The target is flagellar protein FliT.

Target sequence: MTFTADGWAQRIKLLRLMSVEMLELAQAGGWDQVTEWEAKRRRLLEELFQQTPPAELAPALEEAARAALASDARLLELACEERDRLGDYLKSFGQGRRVRHAYQTF

Starting nanobody, numbered sequentially along its chain: QVQLQESGGGLVQAGGSLRLSCAASGHISRIENMGWFRQAPGKEREFVGAINWRGGSTSYADSVKDRFTISRDNAKNTVYLEMNNLKPEDTAVYYCAAELVSTGNVPNEDFFGYWGQGTQVTVSS

Modelled complex:
Amino acid sequence: MTFTADGWAQRIKLLRLMSVEMLELAQAGGWDQVTEWEAKRRRLLEELFQQTPPAELAPALEEAARAALASDARLLELACEERDRLGDYLKSFGQGRRVRHAYQTF
Amino acid sequence: QVQLQESGGGLVQAGGSLRLSCAASGHISRIENMGWFRQAPGKEREFVGAINWRGGSTSYADSVKDRFTISRDNAKNTVYLEMNNLKPEDTAVYYCAAELVSTGNVPNEDFFGYWGQGTQVTVSS
């Protein structure tokens, strides 16, 4: 589905907010919620990158995607640190997230 | 982060009234709107209404317009759903949710990032 310019801007803003909220949730130990939010953000990323954004919003989308990648890298670090404390919990998390090309939960 | 807790559900006779509450706590500065959703057994979750967290403007689904009222108590970080003239088809689990990005006109469930656990409302005939 093609979005209006406002629909694009709202989704780009949501992408950035989700990345911030996921990191804060992870720092608070809320890994179940991180998993739920990651699934939502993944669908949003797939939706946005199937279409060409309005030219004026392309830089914002790129920056939001870059912020999501940075957030994922930090989430992986936090997950690894909790691995030693949580025993087998980290094994159920699967492999870490792949940057831009193959995205996974922690 | 943000915790939402509903209360006030219960059993009520058709034609009656009930008031639900949703208390927000934690880092509430990221909330743009608070919304109410409901889910009857075997049905998809549906939007009931929402209130802008700071401005107080409200919106409602057509099915509840003129019967339900949403309000906010700024001092308690609590929103209310006042339900009047209840009908058996209003029977559902009611959820409070917080929207992180304002959509303006049409509520989008994908924009609601925090959810309460729900409270049961049962309307008997």
């Amino acid at each position: 589905m093609t979005f209006t310019a406002d629909g694009w801007a709202q989704r780009i803003k949501l992408l950035r907010l989700m990345s911030v909220e996921m990191l804060e949730l992870a720092q608070a130990g809320g890994w179940d919620q991180v998993t739920e939010w990651e699934a939502k953000r993944r669908r949003l990323l797939e939706e946005l990158f199937q279409q060409t954004p309005p030219a004026e919003l392309a830089p914002a989308l790129e920056e939001a995607a870059r912020a999501a990648l940075a957030s994922d890298a930090r989430l992986l670090e936090l997950a690894c640190e909790e691995r030693d404390r949580l025993g087998d919990y980290l094994k159920s998390f699967g492999q870490g997230r792949r940057v831009r090309h193959a995205y996974q939960t922690f | 982060q943000v915790q939402l807790q509903e209360s006030g559900g219960g059993l009520v006779q058709a034609g009656g009234s009930l008031r639900l509450s949703c208390a927000a706590s934690g880092h509430i500065s990221r909330i743009e709107n608070m919304g109410w959703f409901r889910q009857a057994p075997g049905k998809e979750r549906e939007f009931v209404g929402a209130i802008n967290w700071r401005g107080g403007s409200t919106s409602y689904a057509d099915s509840v317009k003129d019967r339900f009222t949403i309000s906010r108590d700024n001092a308690k970080n609590t929103v209310y759903l006042e339900m009047n003239n209840l009908k058996p088809e209003d029977t559902a689990v009611y959820y409070c949710a917080a929207e992180l990005v304002s959509t303006g006109n049409v509520p989008n469930e994908d924009f609601f990032g925090y959810w309460g656990q729900g409270t049961q409302v049962t309307v008997s005939s």

All structures and binding effects here are computed estimates that still need testing at the bench.

If Val101Gln were made in the binder's CDR3 loop, binding would probably be compromised. Neither the start nor this design can be placed reliably on FliT, so no contact explains the loss. The start remains the template, the best design so far and the base for the next swap.

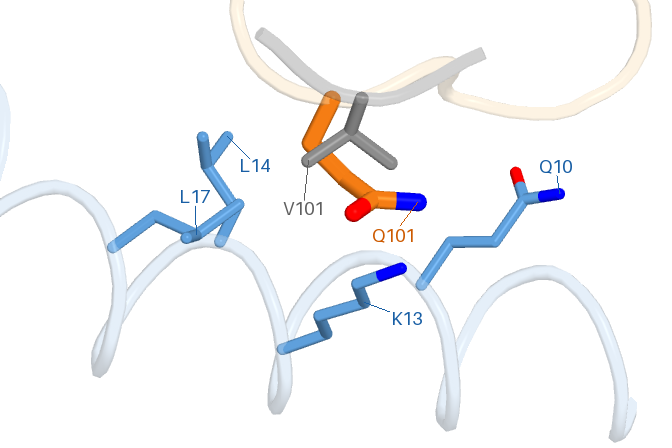
Val101Gln, with the old side chain gray, the new one orange, and target Gln10, Lys13, Leu14 and Leu17 blue. The close-ups each come from a single predicted structure, whose polar contacts are dashed; the text goes by what most predictions agree on, which may be fewer bonds.

The Phe111Asp variant's predicted binding underperforms the template. An aromatic ring in CDR3 gives way to a small acid, but the binding geometry is uncertain before and after, leaving the cause open.

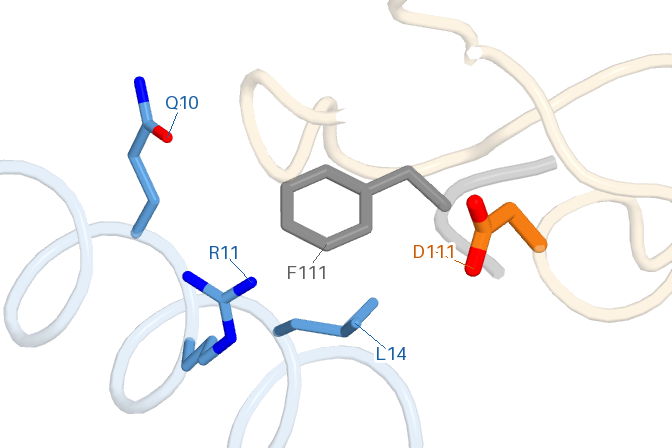
Phe111Asp beside target Gln10, Arg11 and Leu14.

Against the template, Val101Gln/Asp110Thr likely loses on binding. The design repeats the polar swap at 101 and also removes a CDR3 negative charge. There are no dependable contacts to interpret, and both swaps are dropped.

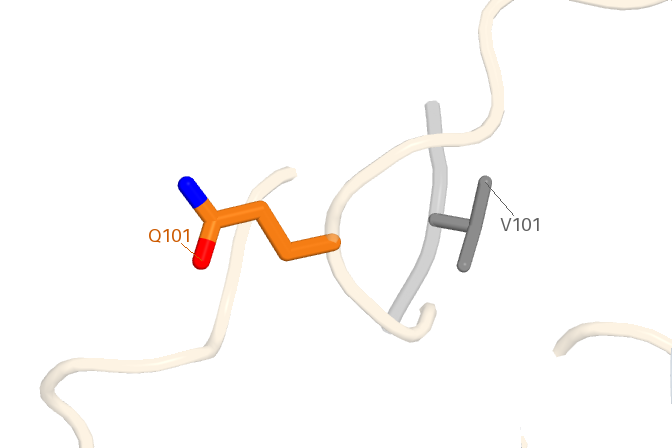
Val101Gln, with the old binder overlaid on the new pose.

With Leu100Val/Asn105Ser, binding would probably suffer. Both CDR3 side chains shrink, one staying hydrophobic and the other polar. The binder still has no clear placement to explain the result, and the template stands.

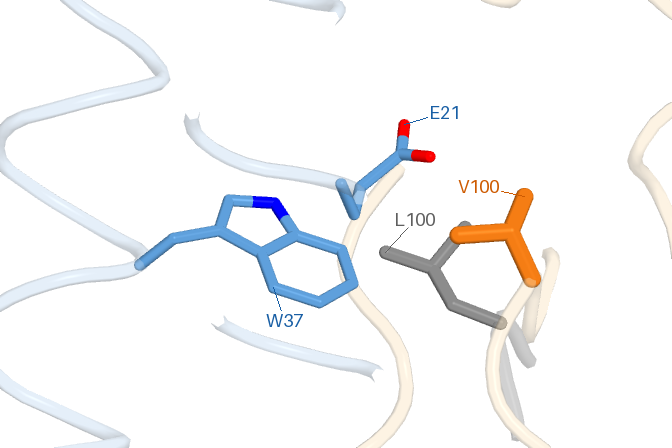
Leu100Val near target Glu21 and Trp37, with the old binder overlaid on the new pose.

The Ser102Asp variant is predicted to outperform the template in binding. The binder now settles into a defined position, with Asp102 in CDR3 just grazing target Gln10. So light a contact does not explain the gain, though a negative charge may suit a helix bearing target Arg11 and Lys13. This design becomes the template.

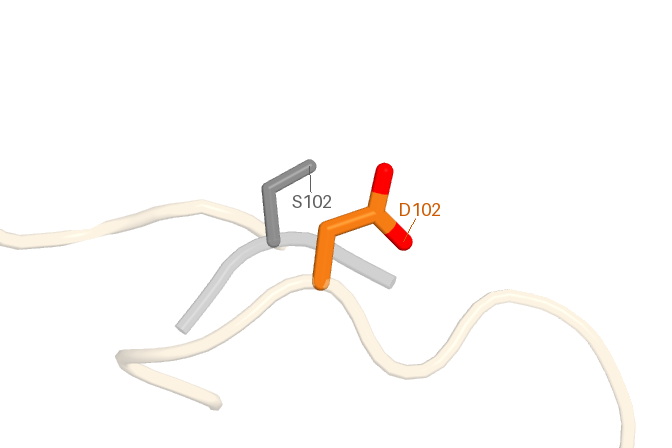
Ser102Asp in close-up.

Against the new template, Asp110Ser/Phe111Asn likely loses heavily on binding. In the template, Asp110 rests against target Lys40 and forms a salt bridge with target Arg43, while Phe111 lies against target Arg11 and Leu14. Small neutral replacements offer neither the charge nor the broad ring, and the placement becomes uncertain. Either swap could be responsible, and neither is kept.

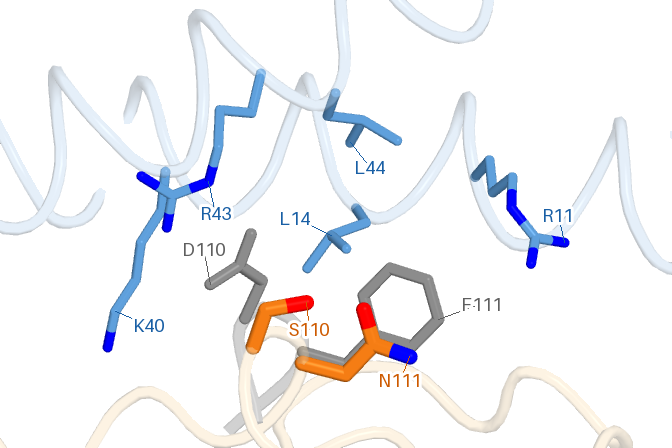
Asp110Ser/Phe111Asn among target Arg11, Leu14, Lys40, Arg43 and Leu44.

If Gly113Asp were made, binding would probably be severely compromised. Gly113 in CDR3 hydrogen-bonds through its backbone to target Trp37, whereas the Asp design has no reliable fit. A plausible cause is the cost of stripping water from a carboxylate beside that aromatic ring.

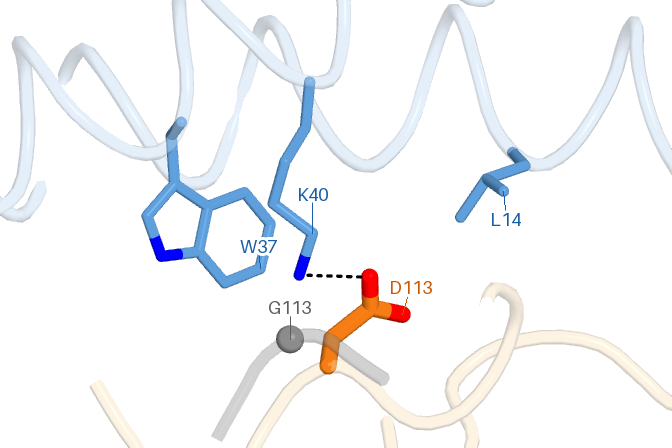
Gly113Asp beside target Leu14, Trp37 and Lys40.

The Leu100Arg/Phe112Tyr variant's computed binding falls far below the template's. Before the swaps, Leu100 brushes target Leu17 and Glu21, and Phe112 makes a backbone hydrogen bond to target Lys40. Afterward the complex is poorly defined, with no evidence that the new Arg pairs with target Glu21. The effects of the added charge and the added hydroxyl cannot be separated.

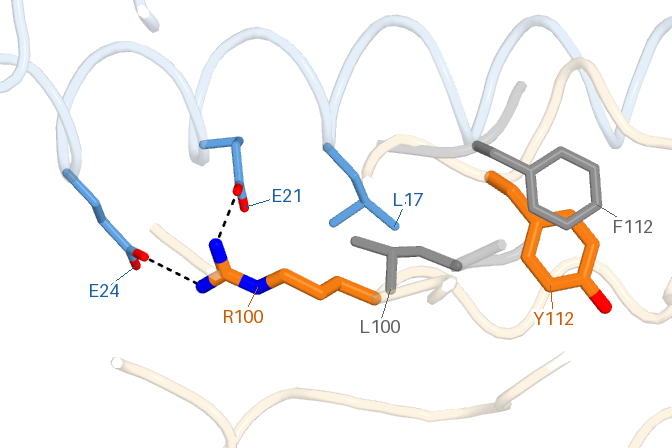
Leu100Arg/Phe112Tyr with target Leu17, Glu21 and Glu24.

Against the template, Arg30Phe likely loses by a wide margin. Arg30, in CDR1, forms salt bridges with target Glu21 and Glu24, and with Phe the binder has no settled position. A neutral ring cannot complement this acidic patch, which suggests that the charge pairing anchors the loop. Arg30 stays.

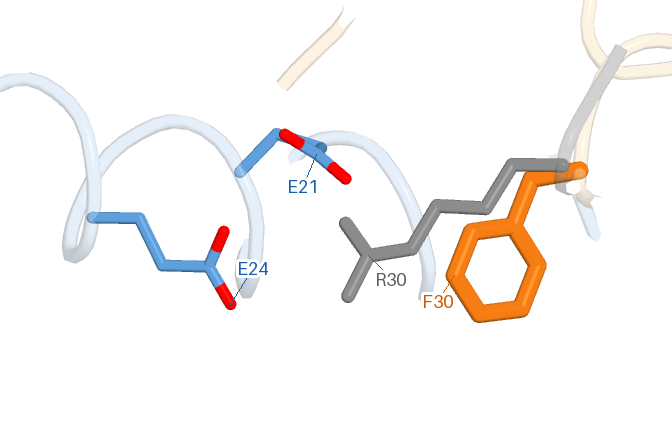
Arg30Phe near target Glu21 and Glu24, with the variant overlaid on the earlier design's pose.

With Asp102Val/Asp110Leu, binding would probably be much weaker. Two CDR3 acids turn hydrophobic, and the docking becomes unreliable. Asp102 only skims target Gln10, but Asp110 lies along target Lys40 and pairs with target Arg43, a bond Leu cannot make. Losing either charge may contribute.

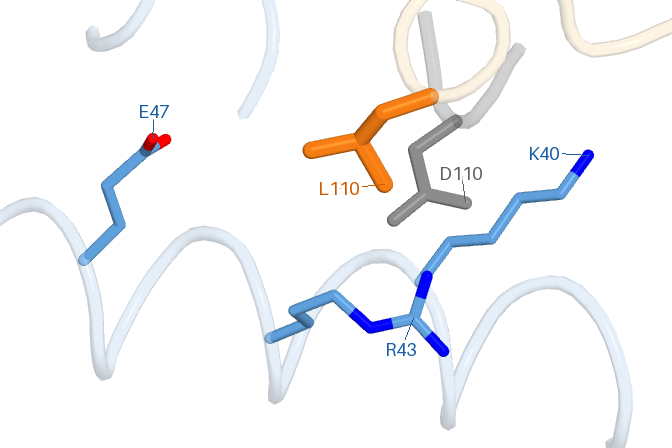
Asp110Leu beside target Lys40, Arg43 and Glu47.

The Leu100Met/Tyr114Gln variant's modelled binding greatly underperforms the template. Leu100 has only glancing contact with target Leu17 and Glu21, while Tyr114, also in CDR3, hydrogen-bonds to target Glu21 and leans on target Trp37. The variant yields no trustworthy contacts. Loss of the Tyr ring and hydroxyl is a reasonable suspect, but that swap is not tested alone.

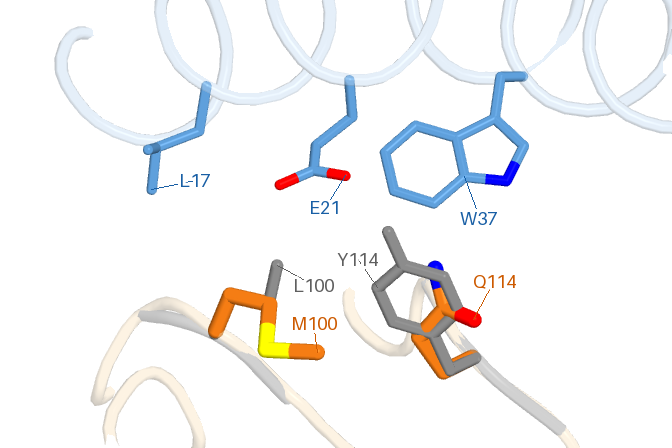
Leu100Met/Tyr114Gln near target Leu17, Glu21 and Trp37, with the variant overlaid on the earlier design's pose.

Against the template, Thr103Leu/Asp110Gly likely loses on binding. Thr103 in CDR3 has no persistent target contact in the template, whereas Gly at 110 removes the side chain that meets target Lys40 and Arg43. The placement again turns uncertain, consistent with a role for the salt bridge, although the share due to Leu103 is unknown.

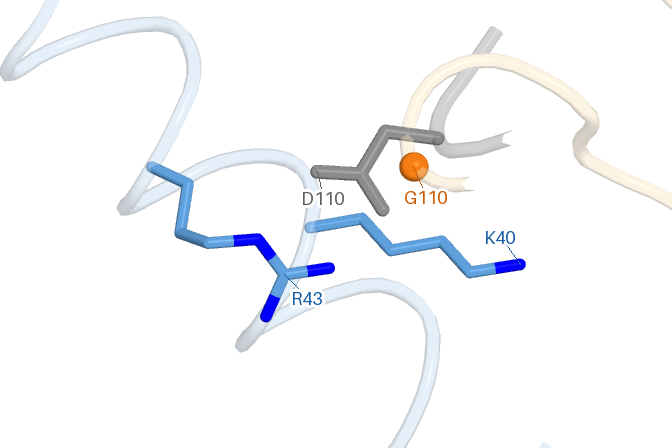
Asp110Gly beside target Lys40 and Arg43.

If Gly113Ser were made, binding would probably weaken. Ser could in principle keep the backbone hydrogen bond to target Trp37, but no dependable arrangement emerges. Even a small side chain may disturb the loop's fit here, and the template is unchanged.

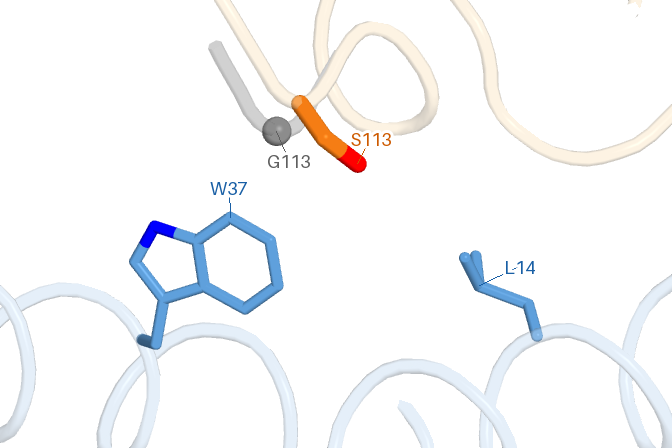
Gly113Ser beside target Leu14 and Trp37.

The Phe111Tyr variant's predicted binding far outperforms the template. The ring still lies against target Arg11 and Leu14, and the residue now also hydrogen-bonds to target Arg11 and Glu47. The added hydroxyl appears to reach polar partners without sacrificing packing. Elsewhere, binder Asp102 gains a backbone hydrogen bond to target Gln10, and binder Tyr114 settles against target Glu21. Tyr111 joins Asp102 in the template.

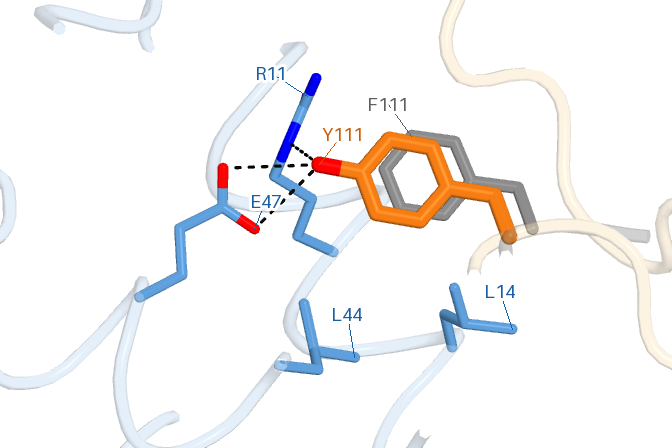
Phe111Tyr among target Arg11, Leu14, Leu44 and Glu47.

Against this template, Gly113Phe likely loses a great deal of binding. Phe113 retains the backbone hydrogen bond to target Trp37 and adds hydrophobic contact with target Leu14, Leu17, Met18 and Trp37. However, binder Leu100 and Tyr114 no longer pack against target Glu21. The bulky ring may strain the surrounding loop, so extra contact need not mean a better fit. The swap is dropped.

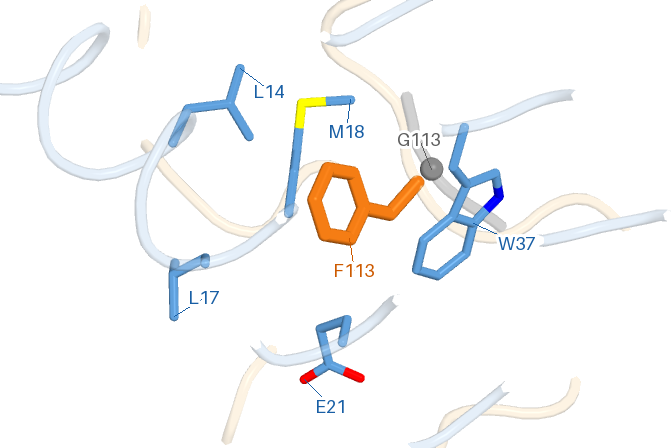
Gly113Phe among target Leu14, Leu17, Met18, Glu21 and Trp37.

If Val106Asp/Gly113Asn were made, binding would probably be improved. Val106 in CDR3 hardly reaches target Arg11, whereas Asp106 forms a salt bridge with it. Asn113 keeps the backbone hydrogen bond to target Trp37 and also nestles against that residue. Binder Leu100 and Tyr114 again lose their packing against target Glu21, so that loss alone is unlikely to explain the Phe113 result. Asn113 may help, or may be a cost that the salt bridge outweighs, as neither swap is tested alone. Both are carried forward.

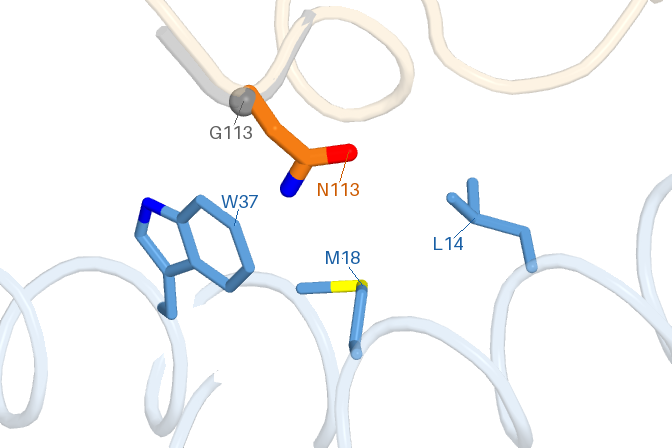
Gly113Asn beside target Leu14, Met18 and Trp37.

The best design overall is Ser102Asp/Val106Asp/Phe111Tyr/Gly113Asn. It has a confidently modelled interface and is predicted to bind far better than the start.

Final sequence: QVQLQESGGGLVQAGGSLRLSCAASGHISRIENMGWFRQAPGKEREFVGAINWRGGSTSYADSVKDRFTISRDNAKNTVYLEMNNLKPEDTAVYYCAAELVDTGNDPNEDYFNYWGQGTQVTVSS

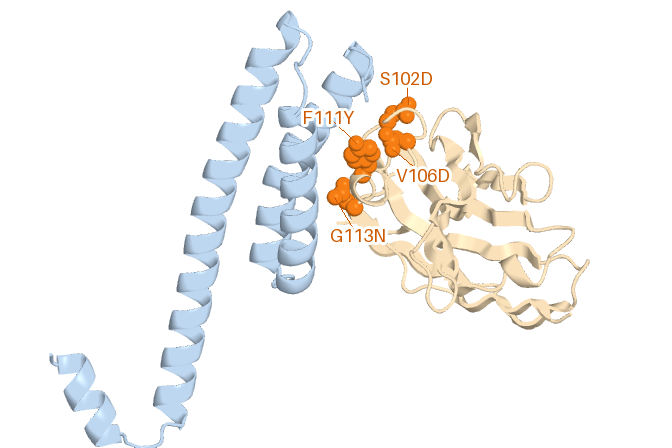
The whole final complex, with the target pale blue, the binder pale orange and the side chains that differ from the start as orange spheres.

The predictions favor a binder that matches the charges on FliT's helices, mainly through CDR3. Acids at binder 106 and 110 pair with target Arg11 and Arg43, respectively, and Arg at binder 30 meets target Glu21 and Glu24. Asp is also preferred over Ser at 102, although its contact with target Gln10 is a backbone hydrogen bond.

They also favor rings that both pack and hydrogen-bond: Tyr111 at target Arg11, Leu14 and Glu47, and Tyr114 at target Glu21 and Trp37. Binder Val101 supplies a compact hydrophobic group against target Gln10, Lys13 and Leu14, while backbone hydrogen bonds tie binder 112 and 113 to target Lys40 and Trp37.

The changes to avoid are those that remove the charge at binder 30 or 110 or the ring at 111 or 114, though the evidence for 110 and 114 comes only from paired swaps. At 113, the predictions support Gly, or Asn together with Asp106, and disfavor Asp, Ser and Phe.